Client: The target is an MSP domain-containing protein from Strongyloidea.

Target sequence: MDGVVCFQNPRLPLLIKSGVTRHWMSNLSDRALNYKLTLENPDSCFSIDPGQISGEIPAHGHISIIITRKPGVGKEDKLTIEYTGELTGKTVVRMVPVA

Starting binder: NFIDRAERLLERFERFMARNPSDESLVRRARRLLDRLERLLPRDEEEYFQIYQLVRNMRYRMRKYRNDPEKIRRAIDYFAEILNEMLEDARAEQ

Folding the sequences together gives this model.
Amino acid sequence: MDGVVCFQNPRLPLLIKSGVTRHWMSNLSDRALNYKLTLENPDSCFSIDPGQISGEIPAHGHISIIITRKPGVGKEDKLTIEYTGELTGKTVVRMVPVA
Amino acid sequence: NFIDRAERLLERFERFMARNPSDESLVRRARRLLDRLERLLPRDEEEYFQIYQLVRNMRYRMRKYRNDPEKIRRAIDYFAEILNEMLEDARAEQ
Repeated sequence: MDGVVCFQNPRLPLLIKSGVTRHWMSNLSDRALNYKLTLENPDSCFSIDPGQISGEIPAHGHISIIITRKPGVGKEDKLTIEYTGELTGKTVVRMVPVA
Repeated sequence: NFIDRAERLLERFERFMARNPSDESLVRRARRLLDRLERLLPRDEEEYFQIYQLVRNMRYRMRKYRNDPEKIRRAIDYFAEILNEMLEDARAEQ
């Protein structure tokens, strides 16, 4: 079941300004799940706090994901949220650099 | 100051939620909170991009789930929790 672990809306991109920002990832289900985050581009201008690349997200809970964006114009990337447990699925979200 | 005004609005809304209002009252009050926040949000301020996005997403969810009281209550609870955390971040950056 896709889209169960997502940011604010699975159909909207993450708009990410330069520097270090927090982005809230939520588990919309009644089940605690394990998650793993993967960036599509190995040379991405974005990086995720290494301690948050994988972990557990409680039922109806959220995690403040720390994303660092390199200085400069930046290029879009895609973030895949894979989750497992009593539910299995994934969410793919565009990461869009802004100003 | 937007942050001061938004924090007061959220505190009042949280006190309202603590009284266990009916679904209809909760939705009406949440819609009014969204209206006020959107009016107060500074336009063209990158600092508040996430808060603006949260408000727009919450309006979408309230319309999508308007016939599902359980989902709309969860969406409202989520909105209040995340807005509080976003306001904490915005204040820390002042």

Consultant: Every structure and outcome here is a model's prediction, not an experimental result.

Client: The first variant changes binder arginine 74 to glutamate and glutamate 85 to isoleucine, both in helix 4. Arg74 forms a salt bridge with target Asp30 and rests on His60, while Glu85 lies against target Trp24 and hydrogen-bonds to it. Would the binder lose grip?

Consultant: Yes, its predicted grip loosens, and no reliable binding arrangement emerges. Glu74 may repel target Asp30, and isoleucine cannot hydrogen-bond to the Trp24 ring, so either could be responsible. The starting design stays as the template.

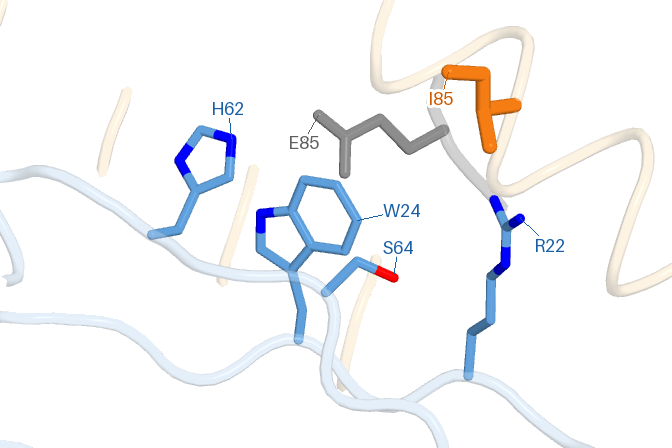
Binder glutamate 85 to isoleucine, with the old side chain gray, the new one orange and target Arg22, Trp24, His62 and Ser64 blue. Dashes in these pictures mark polar contacts in a single prediction; a bond that most other predictions lack is treated as absent in the text.

Client: Take leucine 54 to phenylalanine with aspartate 89 to tyrosine. Leu54, in helix 3, grazes target Gln8, and Asp89, in helix 4, pairs with target Arg22. Is this a stronger or weaker candidate?

Consultant: Weaker, the predictions suggest, with no clear placement on the target. Tyrosine lacks the negative charge that suits target Arg22, a plausible cause, though the mutations aren't separated.

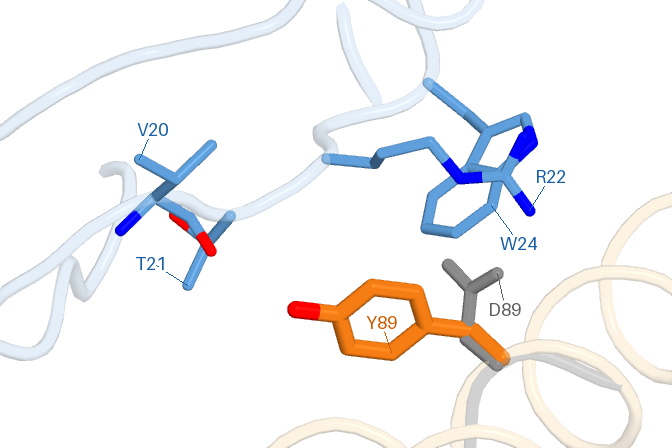
Aspartate 89 to tyrosine, overlaid on the earlier design's pose, near target Val20, Thr21, Arg22 and Trp24.

Client: How's binding affected by arginine 74 to serine with methionine 86 to isoleucine? Arg74 meets target Asp30 and His60, and Met86, in helix 4, leans on target Trp24.

Consultant: Negatively, in the model, and the binder's position becomes uncertain. Serine may be too short to reach target His60, and branched isoleucine may fit Trp24 less well than flexible methionine.

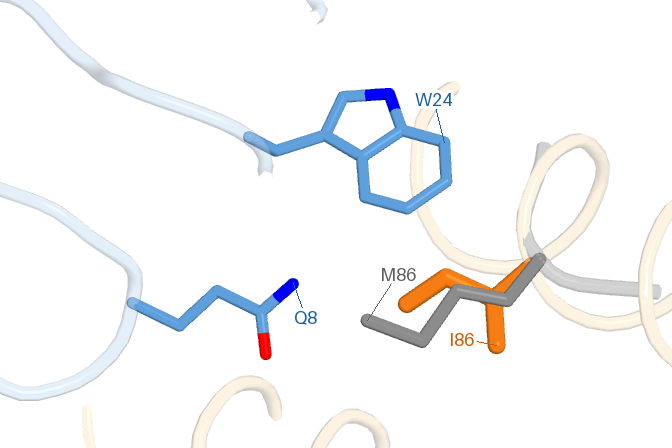
Methionine 86 to isoleucine, beside target Gln8 and Trp24.

Client: Binder Asn57, in helix 3, sits against target Gln8 and hydrogen-bonds to its backbone. How would you describe the impact of asparagine 57 to glycine?

Consultant: Positive, going by the prediction. Gly57 only brushes target Gln8 and Asn9, but other binder residues gain: Gln50 hydrogen-bonds to target Gln8, Gln53 meets target Leu12, and Tyr60 meets target Pro10. Removing the side chain probably lets the helix settle closer to this target loop. This variant becomes the template.

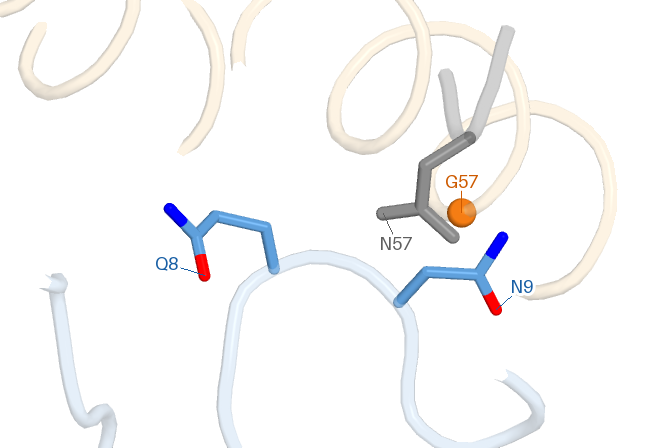
Asparagine 57 to glycine, facing target Gln8 and Asn9.

Client: Next is glycine 57 to alanine with tyrosine 60 to isoleucine. Gly57 skims target Gln8 and Asn9, and Tyr60, a turn along, covers target Pro10 and Arg11. Is that an improvement or a regression?

Consultant: A large predicted regression, without a dependable binding mode. Alanine's methyl may obstruct the closer approach, or isoleucine may cover the proline less well than a flat ring does.

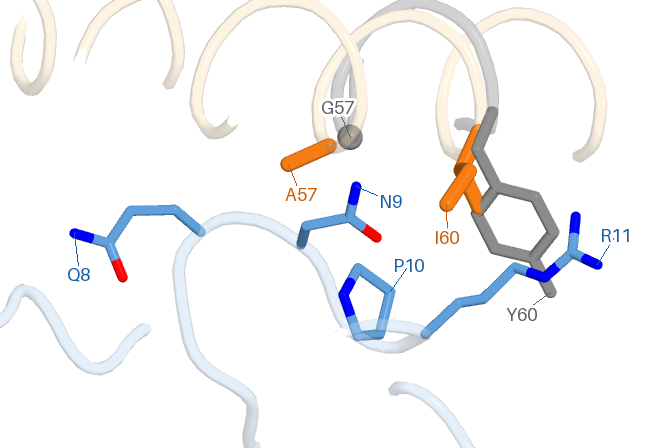
Tyrosine 60 to isoleucine and glycine 57 to alanine, overlaid on the earlier pose, with target Gln8 through Arg11.

Client: Suppose we change leucine 54 to phenylalanine and arginine 74 to histidine. Leu54 now rests on target Gln8, while Arg74 pairs with target Asp30 and hydrogen-bonds to His60. Would that cost grip?

Consultant: No, its modelled grip tightens. Phe54 stays against target Gln8, and His74 lies on target His60 without the salt bridge, which therefore looks dispensable. Hydrogen bonds shift too: binder Gln50 trades target Gln8 for His23, binder Tyr78 trades target Ser26 for the His60 backbone, binder Gln53 gains target Asn9, and binder Arg61 loses target Gln8. The new rings may seat the helices better, though neither earns the credit alone. Both join the template.

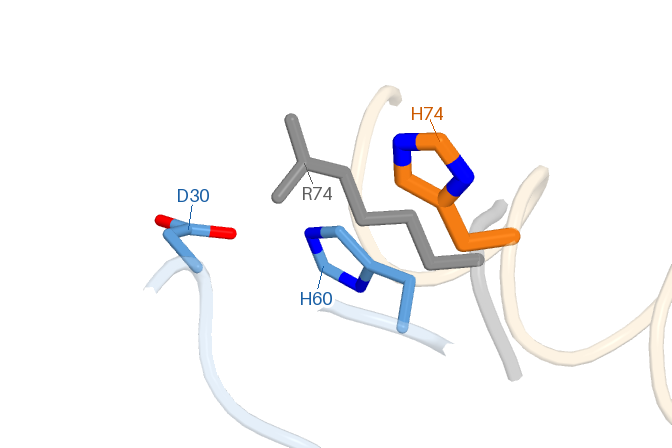
Arginine 74 to histidine, with target Asp30 and His60.

Client: What about glycine 57 to histidine with glutamate 85 to valine? Gly57 lightly touches target Gln8 and Asn9, and Glu85 now pairs with target Arg22 besides bonding to Trp24. Stronger or weaker?

Consultant: Much weaker, as computed, with no trustworthy docking. Histidine probably crowds the target loop, while valine offers neither glutamate's charge nor its hydrogen bond.

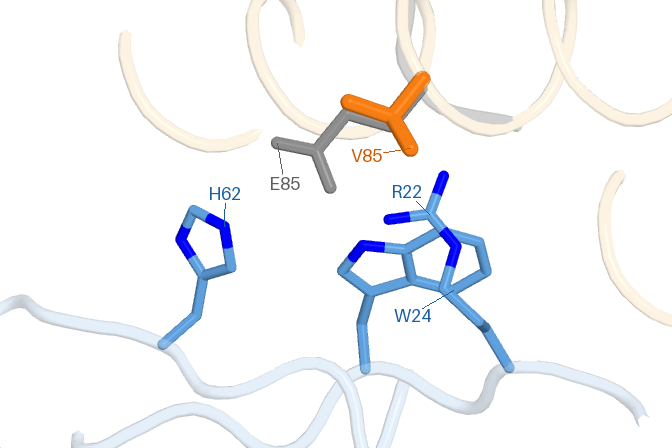
Glutamate 85 to valine, overlaid on the earlier pose, near target Arg22, Trp24 and His62.

Client: How's binding affected by glutamate 85 to aspartate with aspartate 89 to asparagine? Both original residues pair with target Arg22, and Glu85 also holds target Trp24.

Consultant: Very negatively, the model predicts, and it cannot place the binder reliably. These look conservative, but Asp85 has less reach and Asn89 has no charge, so together they may release that patch.

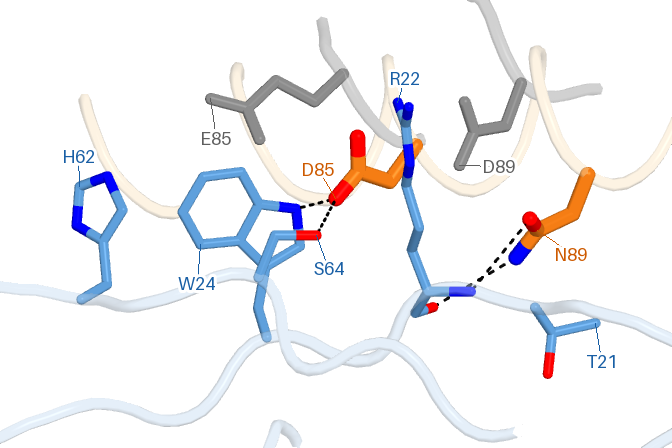
Glutamate 85 to aspartate and aspartate 89 to asparagine, around target Arg22, Trp24 and His62.

Client: In helix 3, Gln50 hydrogen-bonds to target His23 and the Arg22 backbone. Binder Gln53 bonds to target Asn9 and the Pro13 backbone and touches Leu12 and Leu15. What's the impact of glutamine 50 to tyrosine with glutamine 53 to valine?

Consultant: Negative, by the prediction. The binder sits differently: Tyr50 lies against target Gln8 and Trp24, with a backbone-to-backbone hydrogen bond to Gln8, and Val53 meets target Leu28. The glutamines' amides may be what holds the template's alignment.

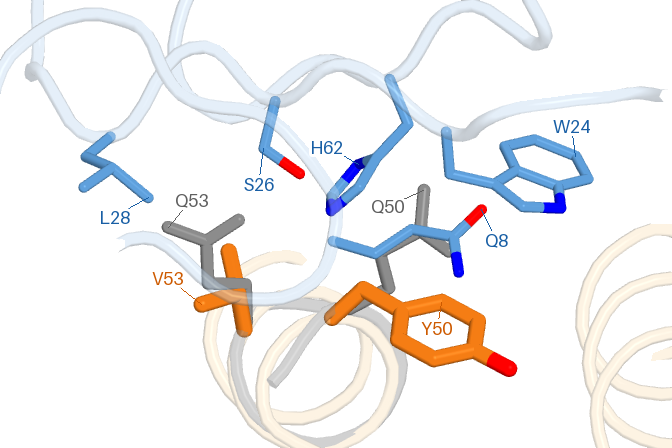
Glutamine 50 to tyrosine and glutamine 53 to valine, with the old binder overlaid on the new pose, near target Gln8, Trp24 and Leu28.

Client: Is phenylalanine 54 to glutamate with glutamate 81 to aspartate an improvement or a regression? Phe54 presses on target Gln8, and Glu81, in helix 4, just reaches target His62.

Consultant: A large regression in predicted binding. Both new residues keep those contacts, but binder Gln53 loses target Asn9 and Leu12, and binder Glu93 loses its salt bridge to target Lys17. A charge may be costly where the nonpolar ring sat, though Asp81 could contribute.

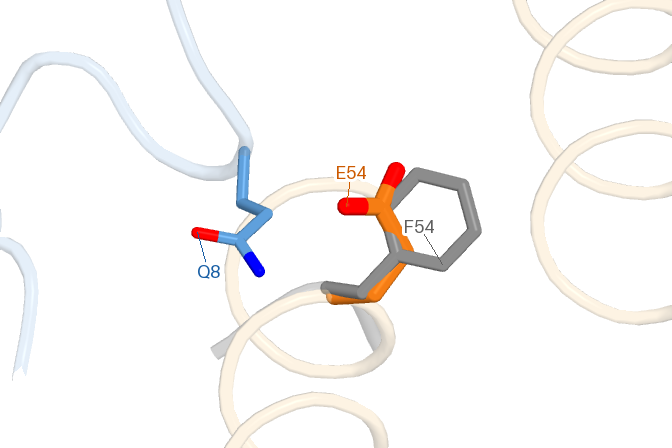
Phenylalanine 54 to glutamate, beside target Gln8.

Client: Binder Tyr60 covers target Pro10 and Arg11, and binder Glu81 grazes target His62. With tyrosine 60 to tryptophan and glutamate 81 to asparagine, would the binder lose grip?

Consultant: Yes, its grip is expected to loosen. Trp60 covers the same residues, and Asn81 has no lasting contact. Such small contact changes don't really explain the result.

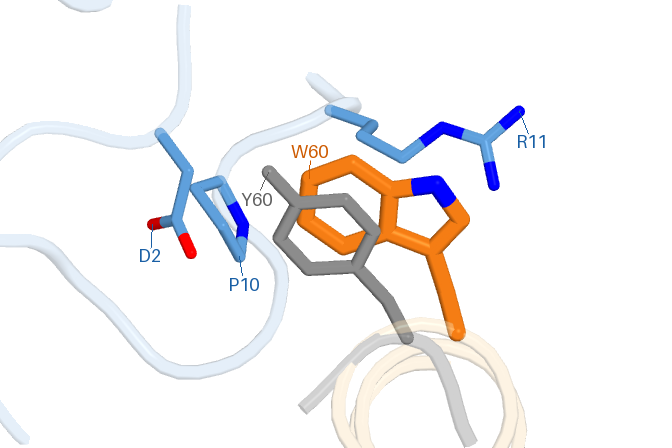
Tyrosine 60 to tryptophan, with target Asp2, Pro10 and Arg11.

Client: Would glutamine 53 to valine with tyrosine 60 to glutamate make a stronger or weaker candidate? Gln53 engages target Asn9, Leu12, Pro13 and Leu15, and Tyr60 lies over target Pro10 and Arg11.

Consultant: Far weaker, it seems from the model, which finds no convincing fit. Valine cannot reproduce glutamine's side-chain hydrogen bond, and glutamate lacks tyrosine's broad face, so both may loosen the same target loop.

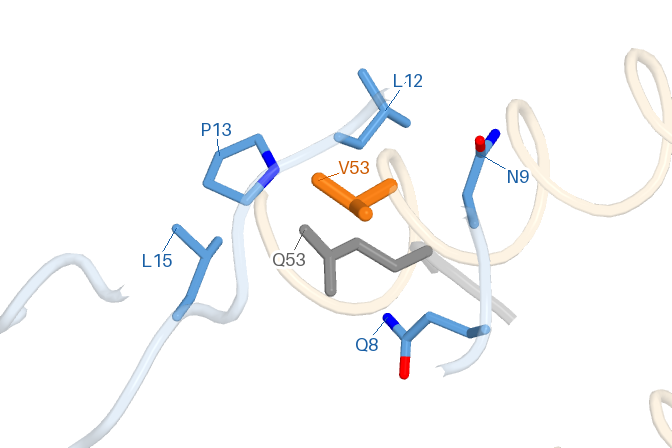
Glutamine 53 to valine, among target Gln8, Asn9, Leu12, Pro13 and Leu15.

Client: How's binding affected by phenylalanine 49 to leucine with glutamate 93 to glutamine? Phe49, in helix 3, touches target Leu15 and Val98, and Glu93, in helix 4, pairs with target Lys17.

Consultant: It isn't, really, in the prediction. Leu49 keeps only target Leu15, Gln93 makes no stable contact, and binder Glu85 loses its salt bridge to target Arg22. Those lost contacts apparently matter little. The template stays unchanged.

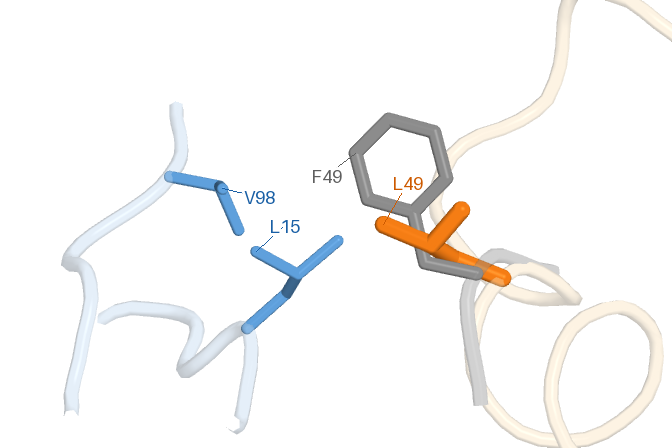
Phenylalanine 49 to leucine, near target Leu15 and Val98.

Client: How would you describe the impact of glutamine 50 to leucine with methionine 86 to leucine? Gln50 bonds to target Arg22 and His23, and Met86 nestles against target Gln8 and Trp24.

Consultant: Strongly negative, as modelled, with the binding site left uncertain. Leu50 cannot make the amide's hydrogen bonds, and Leu86 may fit worse than an unbranched chain.

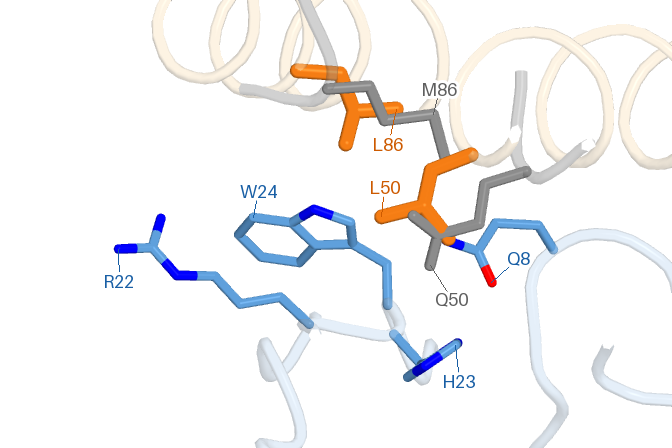
Glutamine 50 to leucine and methionine 86 to leucine, with target Gln8, Arg22, His23 and Trp24.

Client: Consider serine 22 to phenylalanine with tyrosine 78 to methionine. Binder Ser22, in a loop, has no regular target contact. Tyr78, in helix 4, lies on target His60 and Gly61 and hydrogen-bonds to their backbone. Improvement or regression?

Consultant: A large predicted improvement. Met78 settles against target Ser26 and His60, while Phe22 still has no regular contact. Flexible methionine may suit this surface better than a rigid ring, even without the hydrogen bonds, but an indirect effect of Phe22 can't be excluded. Both enter the template.

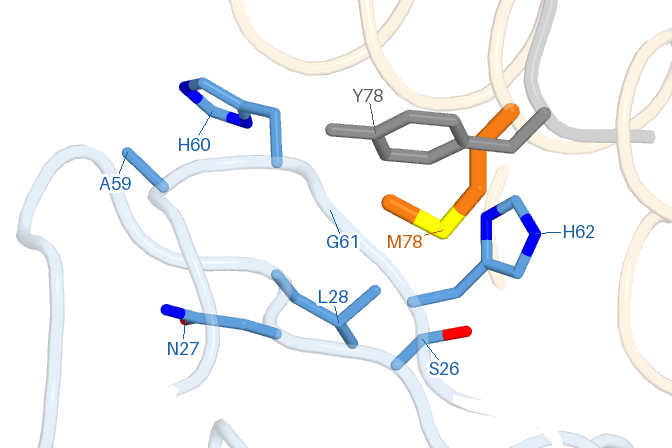
Tyrosine 78 to methionine, near target Ser26, Leu28, His60 and Gly61.

Client: Binder Arg61, in helix 3, hydrogen-bonds to the backbone of target Phe7 and touches Leu28. Would arginine 61 to glutamine cost grip?

Consultant: No, its predicted grip stays about the same. Gln61 only skims target Cys6, Pro10 and Leu28, suggesting that arginine's contacts add little. The template keeps Arg61.

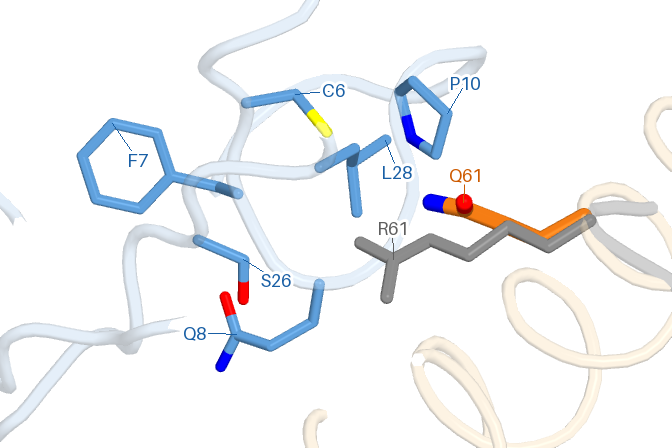
Arginine 61 to glutamine, near target Cys6, Phe7, Pro10 and Leu28.

Client: Is glycine 57 to leucine with glutamate 85 to aspartate a stronger or weaker candidate? Gly57 brushes target Gln8 and Asn9, and Glu85 now hydrogen-bonds to target Trp24 and His62.

Consultant: Far weaker, by the prediction, with no well-defined complex. Leucine may push the helix off the loop, and aspartate may fall short of the rings.

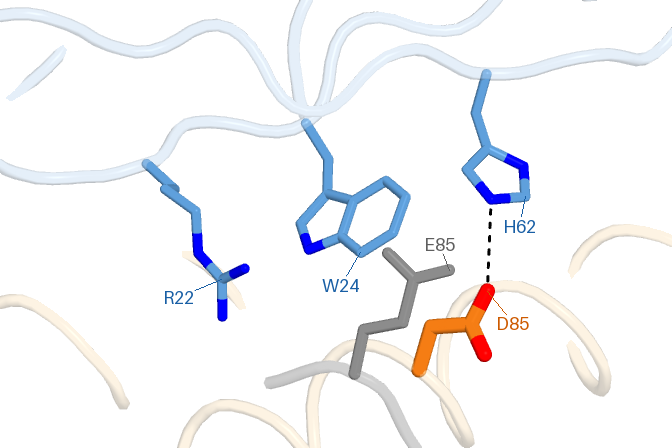
Glutamate 85 to aspartate, beside target Arg22, Trp24 and His62.

Client: Which design is best overall?

Consultant: The template carrying serine 22 to phenylalanine, leucine 54 to phenylalanine, asparagine 57 to glycine, arginine 74 to histidine and tyrosine 78 to methionine. It is predicted to bind far better than the starting design, with a confidently modelled interface.

Its sequence: NFIDRAERLLERFERFMARNPFDESLVRRARRLLDRLERLLPRDEEEYFQIYQFVRGMRYRMRKYRNDPEKIRHAIDMFAEILNEMLEDARAEQ

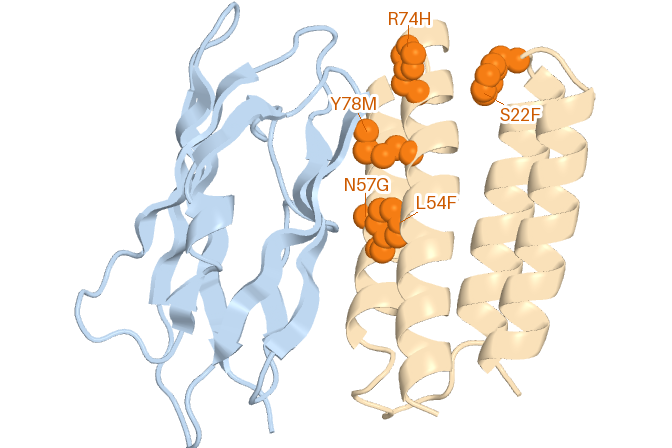
The final complex, with the target pale blue, the binder pale orange and side chains that differ from the start as orange spheres.

Client: So what does this target want from a binder?

Consultant: The predictions favor helix 3 lying close along the target loop from Gln8 to Pro13. On the binder, that means glycine at 57, the only gain traced to a single mutation, glutamines at 50 and 53 to hydrogen-bond with the target's backbone, and the rings of Phe54 and Tyr60 against target Gln8 and Pro10.

On helix 4, they favor His74 and Met78 against target His60, with Ile82 and Met86 providing nonpolar cover for target Trp24. Binder Glu85 supplies the reach to bond with target Trp24 and His62, and binder Asp89 the charge for target Arg22.

Binder positions 49, 61 and 93 appear to tolerate modest changes. The predictions disfavor restoring a side chain at 57, hydrophobic replacements at 50 or 53, acids at 54 or 60, shorter or nonpolar residues at 85, branching at 86 and losing the charge at 89. Those warnings come from paired mutations, so each remains an inference.